# Mutating a minibinder against a phospholipase C domain

The target, a bacterial phospholipase C C-terminal domain-containing protein: MAVPVVTAAVAGSALTLTLTNAGATPAYFAATPNDFGTPAQSVRLPPNPTRTLNWLLDQGRYDVTVTAATGTRFTQRYAGTLH

The starting binder, 94 residues long: MDYLIIKQIPLKKALGGKSPEERVNLYLKVMKEYLELNKGYIILGEDRVEIITRIPVYDEDDNEEDVEEFIEILKEQAEKAKKLGQIIEVKIVN

In silico complex, binder last:
């Protein structure tokens, strides 16, 4: 099965999501903006890679939901403001 | 088979208020890994940036039920992104 692991970091003017598929089958991620002009992104990760998705912050702001197709549907929201 | 994903993003909604060329360059820099993973490229239009990516599906590797769920997720993503002026189109390339 696919095993999504997602962490988020904010540095400088960017949001970085680190995506890992710790499972044995490909994982399918969609990162969807809830606000701001952040481009939607979507990616297929084979087993065991770690990859990053990056966005520019909108006046220090971000609001993105990550959803992964795993049969039990992973979902996690990352929202905040960098002063 | 491949899913071709075409995203159209308004230039006036792009971050920073920069020229169209500067905005495209920022997208290329920030989304470098995303574009590489998805065999992606960016087209600069008059009022929009198009981001075109591919997501391959291999019979021997990919779980069909997970792919079906992913397509549902992409439809949900398209509906939500539409509220932000982004148009997402998914095509199947056989």
């Amino acid at each position: 099965m696919a095993v999504p692991v997602v962490t988020a970091a904010v540095a400088g003017s960017a949001l970085t999501l680190t995506l890992t598929n710790a499972g044995a089958t490909p994982a399918y991620f969609a990162a969807t903006p809830n606000d701001f002009g952040t481009p939607a992104q979507s990616v297929r990760l084979p087993p065991n890679p770690t990859r990053t998705l990056n966005w520019l912050l909108d006046q220090g702001r971000y609001d993105v939901t990550v959803t992964a197709a795993t049969g039990t549907r992973f979902t996690q929201r990352y929202a905040g403001t960098l002063h | 088979m491949d899913y071709l994903i075409i995203k159209q993003i308004p230039l006036k909604k792009a971050l920073g208020g920069k020229s169209p060329e500067e905005r495209v360059n920022l997208y290329l820099k920030v989304m470098k890994e995303y574009l590489e993973l998805n065999k992606g490229y960016i087209i600069l239009g008059e009022d929009r940036v198009e981001i075109i990516t591919r997501i391959p599906v291999y019979d021997e590797d990919d779980n069909e039920e997970d792919v079906e769920e992913f397509i549902e997720i992409l439809k949900e993503q398209a509906e939500k992104a539409k509220k932000l002026g982004q148009i997402i189109e998914v095509k199947i390339v056989n």

The site spans target strands bearing Tyr28, Ser42, Arg44 and Arg51, and loops bearing Pro39, Leu56 and Arg73. The binder meets it with two helices, several strands and a loop. Each mutant is made from the running best, initially the starting binder, and compared with it. All structures here are models, and the effects on binding are predicted from them, not measured.

## The helices and the acidic loop

What happens when Tyr27 goes to Glu, Phe70 to Ala and Gln77 to Arg?

The combination is computed to be strongly unfavorable. Binder Tyr27 originally rests on target Pro39, Phe70 lies against target Tyr28 and Ser42, and Gln77 hydrogen-bonds to target Thr32 and nearby backbone. The mutant cannot be placed reliably, so its contacts are unknown. Losing two rings and a hydrogen-bonding amide together may remove too much support.

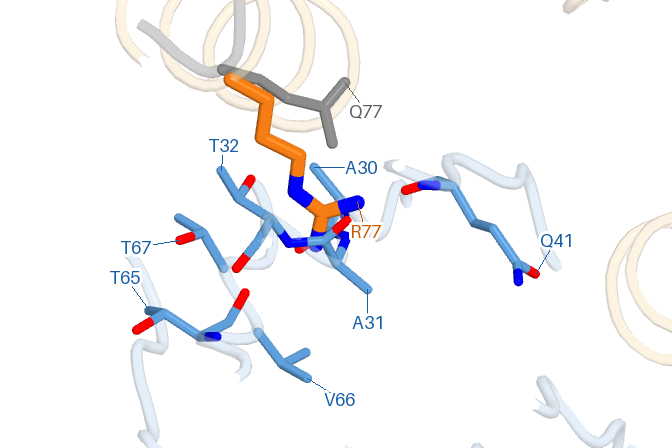
Gln77 to Arg, overlaid on the earlier design's pose near target Ala31, Thr32 and Gln41, with the old side chain gray, the new one orange and target residues blue. The close-ups each come from a single predicted structure, whose polar contacts are dashed; the discussion ignores those that don't recur across predictions.

What does Glu76 to Asp do in the second helix?

The computed effect is neutral, and Glu76 stays. Its salt bridge to target Arg73 dwindles to a faint contact with the shorter Asp. Binder Glu69 and Glu72 also pair with that arginine, which may make a third acid dispensable.

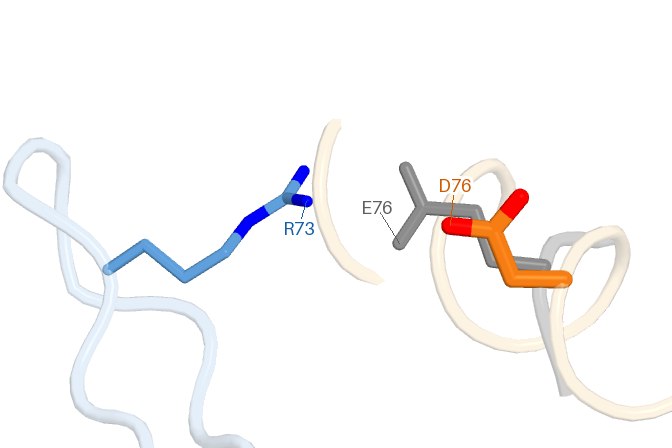
Glu76 to Asp beside target Arg73.

How do Leu37 to Met, Asp62 to Thr and Leu74 to Ile fare together?

This mutant is computed to be unfavorable. Met37 keeps the contact with target Arg51 and adds Val43, while position 74 hardly reaches the target with either residue. Thr62 gives up the aspartate's salt bridge to target Arg44 and hydrogen bond to Tyr28. That loss is a plausible cause, though it is not tested alone.

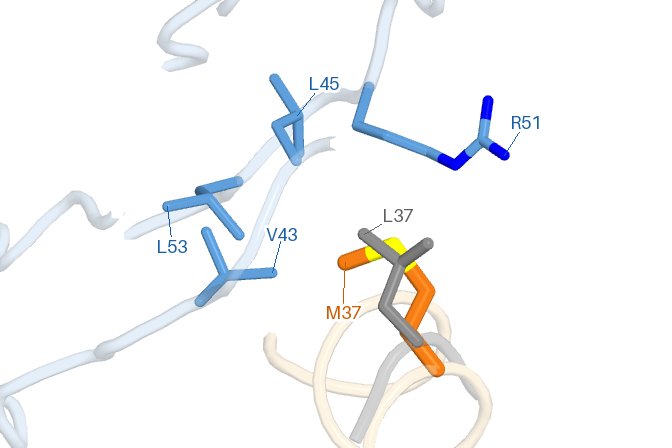
Leu37 to Met near target Val43, Arg51 and Leu53.

## Around the target's Pro39 loop

What comes of Pro10 to Phe, Met31 to Phe and Gln86 to Met?

Together they are computed to be favorable, and this mutant becomes the running best. Pro10, in the first strand, has no lasting target contact, whereas Phe10 lies against target Thr38 and Pro39. Phe31 takes over the methionine's contacts with target Pro39 and Gln41. Position 86 trades a hydrogen bond to the target's Thr38 backbone for packing against Phe36. More nonpolar surface around this loop may be the benefit, but no single mutation can be credited.

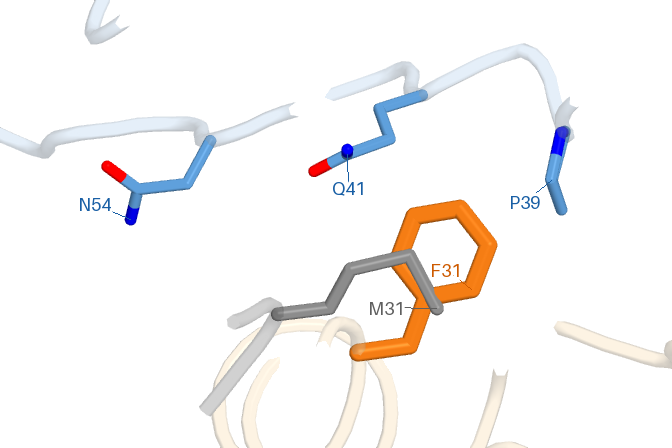
Met31 to Phe beside target Pro39, Gln41 and Asn54.

## Facing target Tyr28 and Arg44

What is the effect of Asn63 to Asp in the binder's acidic loop?

It is computed to make little difference and is not kept. Both residues only graze target Thr25, and the added charge finds no partner.

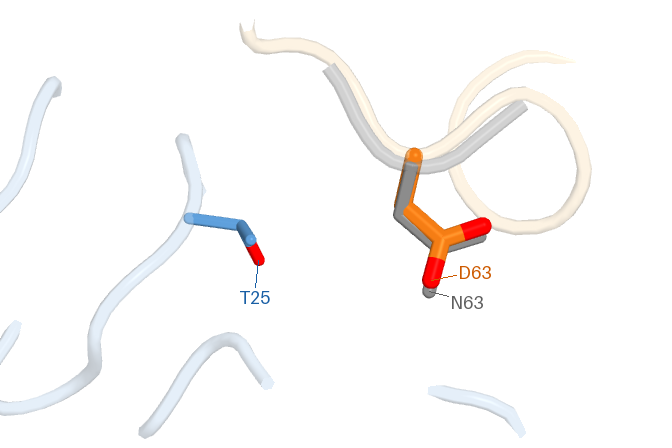
Asn63 to Asp near target Thr25.

How does Tyr58 to Met turn out in the same loop?

The swap is computed to be unfavorable. Neither side chain does more than brush target Tyr28, but the neighbors suffer: binder Pro56 loses its backbone hydrogen bond to that tyrosine, Asp62 its packing against it, and Asp61 its salt bridge to target Arg44. Tyr58 may help hold the loop in shape.

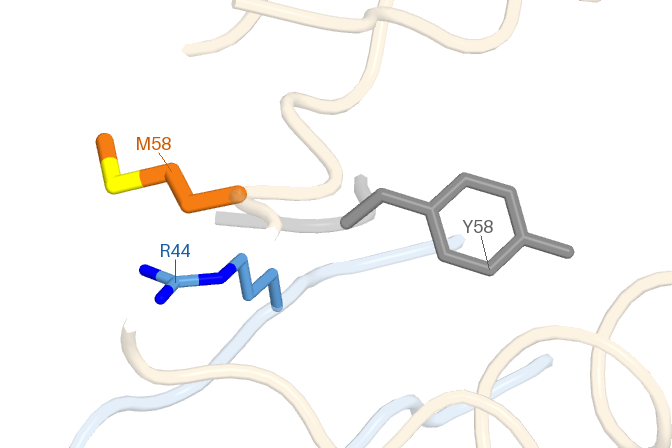
Tyr58 to Met near target Arg44.

What follows from Tyr34 to Lys, Ile55 to Ala and Pro56 to Asp?

The computed outcome is strongly unfavorable. Lys34 preserves a hydrogen bond to the target's Ser42 backbone but loses the ring's packing against Gln41, Ser42 and Leu53. Ala55 no longer reaches target Tyr28 and Ser42. Asp56 lacks the backbone hydrogen bond to target Tyr28 and scarcely meets Arg44, despite their opposite charges. Thinner packing at the center of the site is a likely explanation.

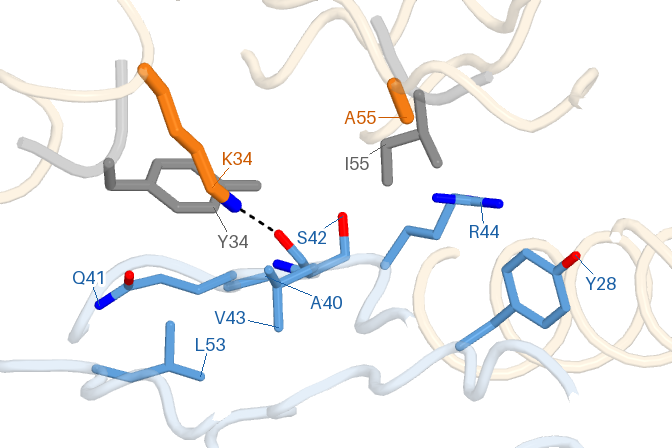
Tyr34 to Lys and Ile55 to Ala near target Tyr28, Gln41, Ser42 and Leu53.

What about Phe10 to Trp, Asp66 to Tyr and Phe70 to Gln?

These mutations are jointly computed to be unfavorable. Where Asp66 touches only target Ala69, Tyr66 spreads over a wider patch and hydrogen-bonds to the backbone of target Ala2 and Thr70. Trp10, however, keeps target Pro39 without Thr38, and Gln70 stays on target Tyr28 but exchanges packing on Ser42 for a hydrogen bond to the Phe29 backbone. The new polar contacts may not compensate for replacing the Phe70 ring.

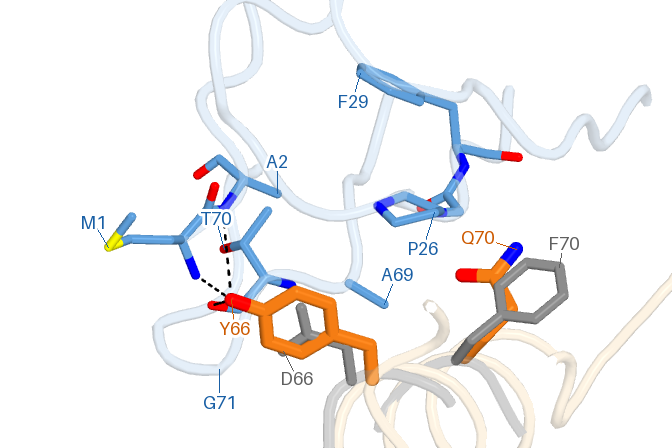
Asp66 to Tyr and Phe70 to Gln near target Ala2, Tyr28, Phe29 and Thr70.

Where does Pro56 to Val leave the design?

The computed result is essentially unchanged, so Pro56 remains. Valine makes the same backbone hydrogen bond to target Tyr28 and the same contact with Arg44. A compact nonpolar side chain seems sufficient, with or without proline's ring.

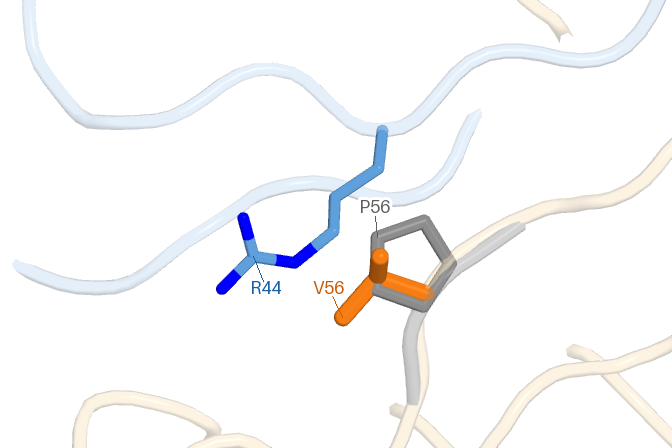
Pro56 to Val beside target Arg44.

## The first helix and the third strand

What does Leu37 to Ile bring to the first helix?

This mutation is computed to be favorable and joins the running best. Leu37 rests against target Val43 at this stage, while Ile37 lies against Arg51, whose long side chain offers a partly nonpolar surface. Along the helix, binder Tyr27 and Phe31 gain contact with target Leu56 as Val30 loses it. Moving the side chain's branch point may seat the helix a little differently.

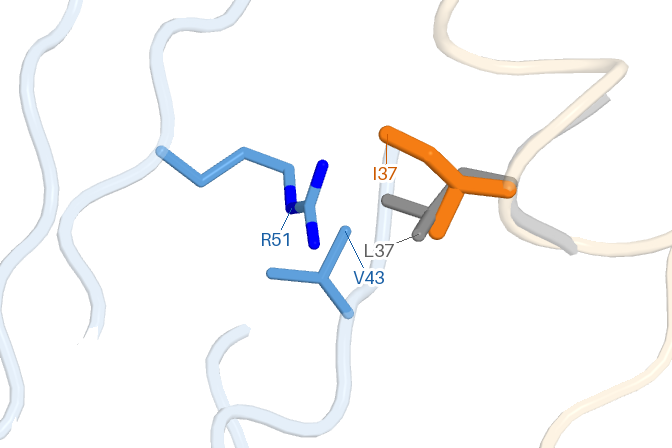
Leu37 to Ile near target Val43 and Arg51.

How does the binder respond to Tyr27 to Trp, Ile55 to Met and Asp61 to Met?

The set is computed to be highly unfavorable. Trp27 keeps target Pro39 and adds Thr38, but leaves Leu56, as does binder Phe31. Met55 extends beyond target Tyr28 and Ser42 to Val43 and Arg44. Met61 gains target Pro47 but cannot form the salt bridge to Arg44. The broader packing seems a poor exchange for that charge pair and the rings' hold on target Leu56.

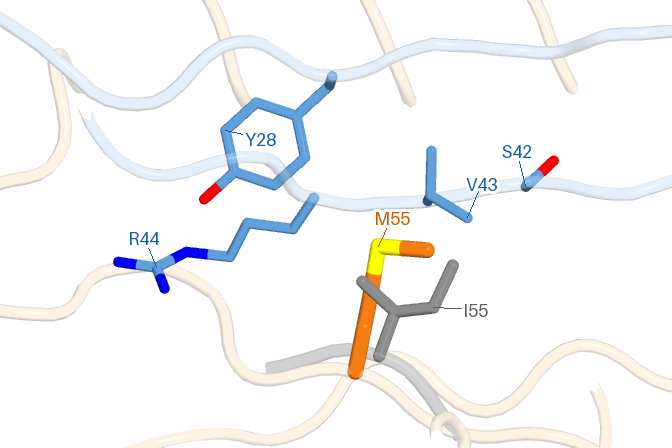
Ile55 to Met among target Tyr28, Ser42, Val43 and Arg44.

What happens with Tyr34 to Asp, Asn63 to Phe and Lys80 to Ala?

The effect is computed to be very unfavorable. Asp34 forms a salt bridge to target Arg51, but the tyrosine's packing on Gln41 and Ser42 and its hydrogen bond to the target backbone disappear. Ala80 loses the lysine's hydrogen bond to target Asn34, and Phe63 remains peripheral, like the asparagine. Both mutants that remove binder Tyr34 fare poorly, suggesting that its ring matters, although each carries other mutations.

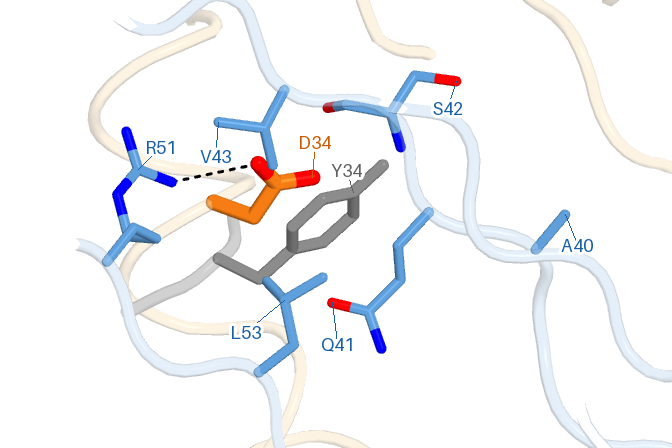
Tyr34 to Asp near target Gln41, Ser42 and Arg51.

What does Val57 to Ala do in the third strand?

On its own, it is computed to be unfavorable. Alanine still touches target Tyr28, presumably with less surface than valine. Farther away, binder Tyr27 and Phe31 lose target Leu56 while Val30 regains it. The contacts do not clearly explain the result, though valine's preference for strands may contribute.

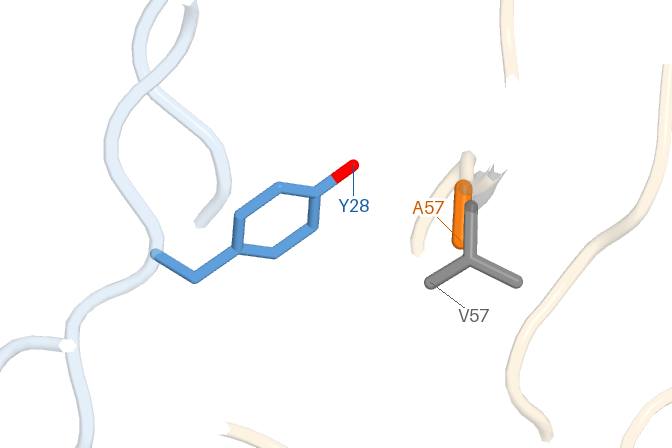
Val57 to Ala beside target Tyr28.

What results from Ile37 to Glu, Glu72 to Trp and Leu74 to Asn?

A strongly unfavorable effect is computed, and no dependable pose emerges. The mutations remove the isoleucine lying against target Arg51 and the acid at position 72 that pairs with target Arg73. Leu74 hardly meets target Ser42, so any harm from a polar replacement might arise within the binder's own fold.

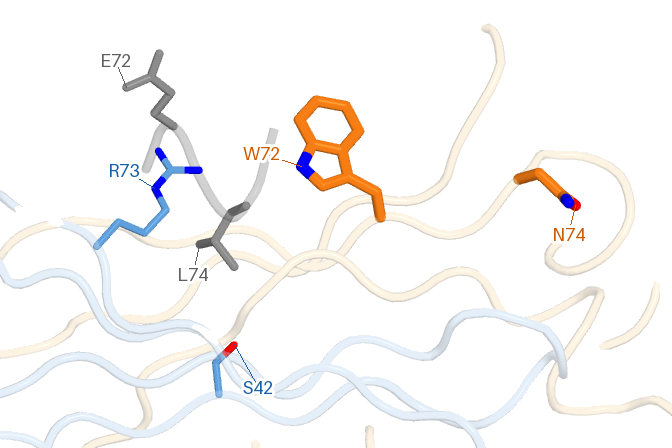
Glu72 to Trp and Leu74 to Asn, overlaid on the earlier design's pose near target Ser42 and Arg73.

And Ile37 to Asp, Arg54 to Lys and Val57 to Pro?

This trio is computed to be unfavorable. Asp37 stays against target Arg51 and adds a salt bridge, while position 54 has no persistent target contact either way. Pro57 leaves target Tyr28, binder Pro56 loses its backbone hydrogen bond there, and Asp61 loses its salt bridge to target Arg44. A second consecutive proline may distort the strand, though the acid at position 37 could also contribute.

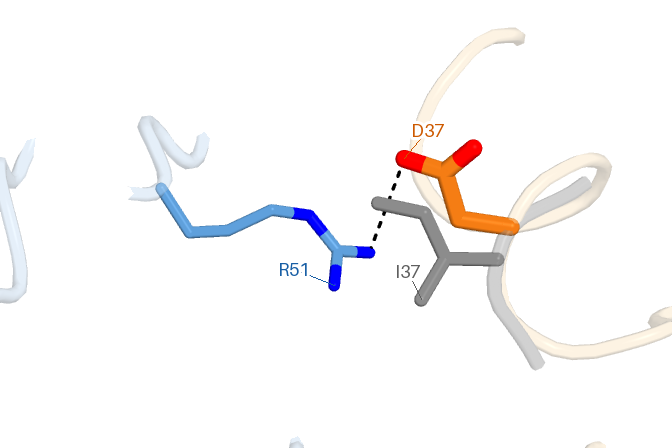
Ile37 to Asp beside target Arg51.

## Across both helices and the first strand

How do Val30 to Ala, Phe70 to Gln and Leu84 to Ile work out?

They are computed to be markedly unfavorable together. Position 30 has only glancing contacts before and after, and Ile84 matches leucine's packing on target Pro33, Asn34 and Asp35. Gln70 keeps target Tyr28 but loses Ser42, where binder Tyr34's packing and Asn38's hydrogen bond also vanish. Suspicion falls again on replacing Phe70, without proof.

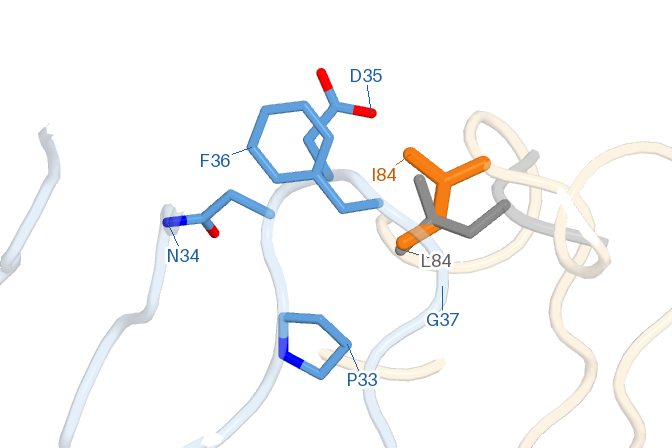
Leu84 to Ile along target Pro33, Asn34 and Asp35.

What is the outcome of Phe10 to Tyr, Ile37 to Val and Phe70 to Tyr?

These conservative swaps are computed to be unfavorable as a group. Tyr10 rests on target Pro39 as phenylalanine does, but the shorter Val37 only skims target Arg51. Tyr70 adds hydrogen bonds to target Ser42 and the Phe29 backbone, while binder Asn38 and Ile55 lose their contacts with that serine. The new hydroxyl may displace existing interactions, and position 37 may need more reach.

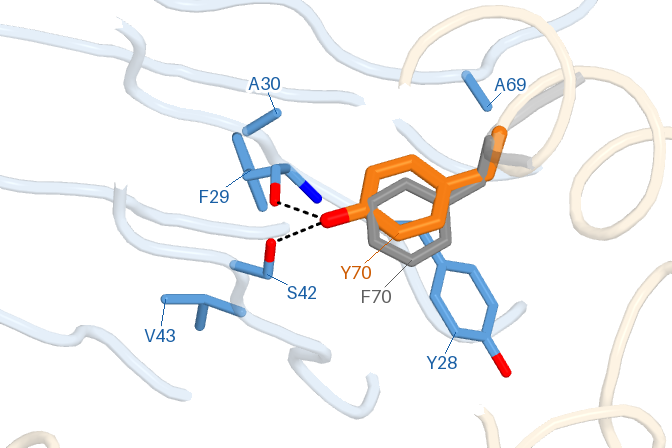
Phe70 to Tyr among target Tyr28, Phe29, Ala30 and Ser42.

What does Phe10 to Leu change?

Its computed effect is negligible, and Phe10 is retained. Leucine covers target Pro39 too, and binder Gln8 picks up a contact there. Nonpolar bulk appears to be enough, with no need for an aromatic ring.

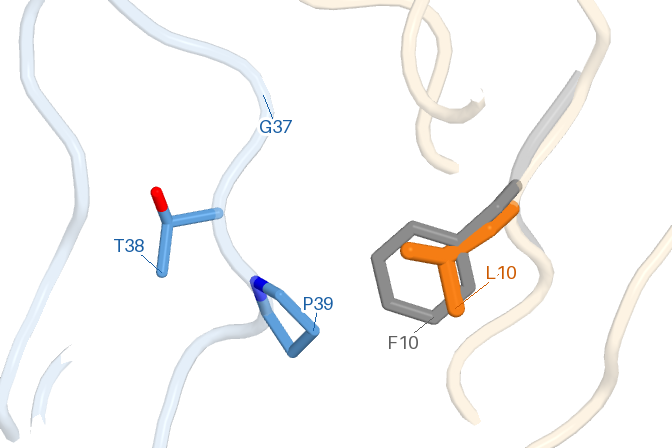
Phe10 to Leu beside target Gly37, Thr38 and Pro39.

What about Val30 to Pro in the first helix?

The mutation is computed to be unfavorable. Pro30 packs against target Asn54 and Leu56, which valine only brushes, but binder Leu26, Tyr27 and Phe31 all lose their hold on that leucine. Proline cannot donate a helical backbone hydrogen bond, so it may bend the helix and dislodge its neighbors.

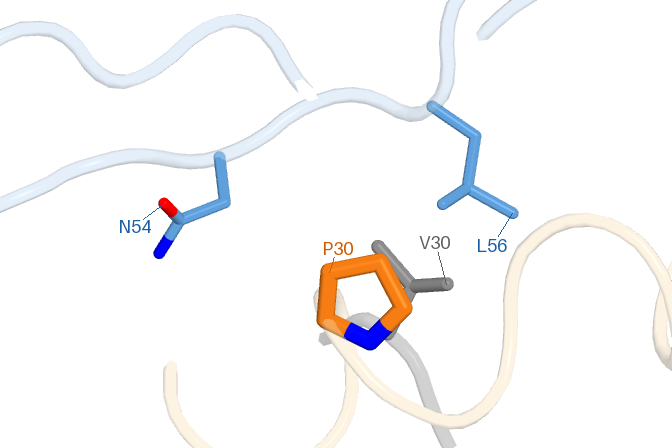
Val30 to Pro near target Asn54 and Leu56.

## What the target asks of a binder

The best design overall carries Pro10 to Phe, Met31 to Phe, Leu37 to Ile and Gln86 to Met. It is computed to be far more favorable than the start, with a confidently modelled interface.

Its sequence: MDYLIIKQIFLKKALGGKSPEERVNLYLKVFKEYLEINKGYIILGEDRVEIITRIPVYDEDDNEEDVEEFIEILKEQAEKAKKLGMIIEVKIVN

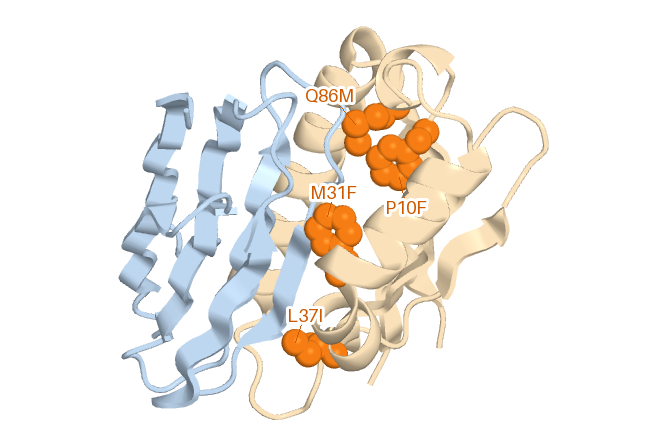
The final complex, with the target pale blue, the binder pale orange and the side chains that differ from the start shown as orange spheres.

The predictions favor nonpolar cover for the target's Pro39 loop, with Phe or Leu at binder position 10, rings at 27 and 31, and Met86 alongside. Against the target's strands they favor binder Tyr34, Ile55, Val57 and Phe70 around target Tyr28 and Ser42, Pro or Val at 56, and Ile37 against target Arg51. The support for binder Tyr34, Ile55 and Phe70 comes only from combined mutations.

The favored designs keep binder Asp61 and Asp62 opposite target Arg44, and Glu69 and Glu72 opposite target Arg73. Binder Gln77 and Lys80 supply hydrogen bonds to target Thr32 and Asn34, while positions 63 and 76 tolerate conservative changes.

The predictions argue against proline in the middle of the first helix, shrinking Val57, replacing Tyr58 with Met, and trading central packing for charge. An added contact often comes with losses elsewhere, so each mutation is best judged together with what happens to its neighbors.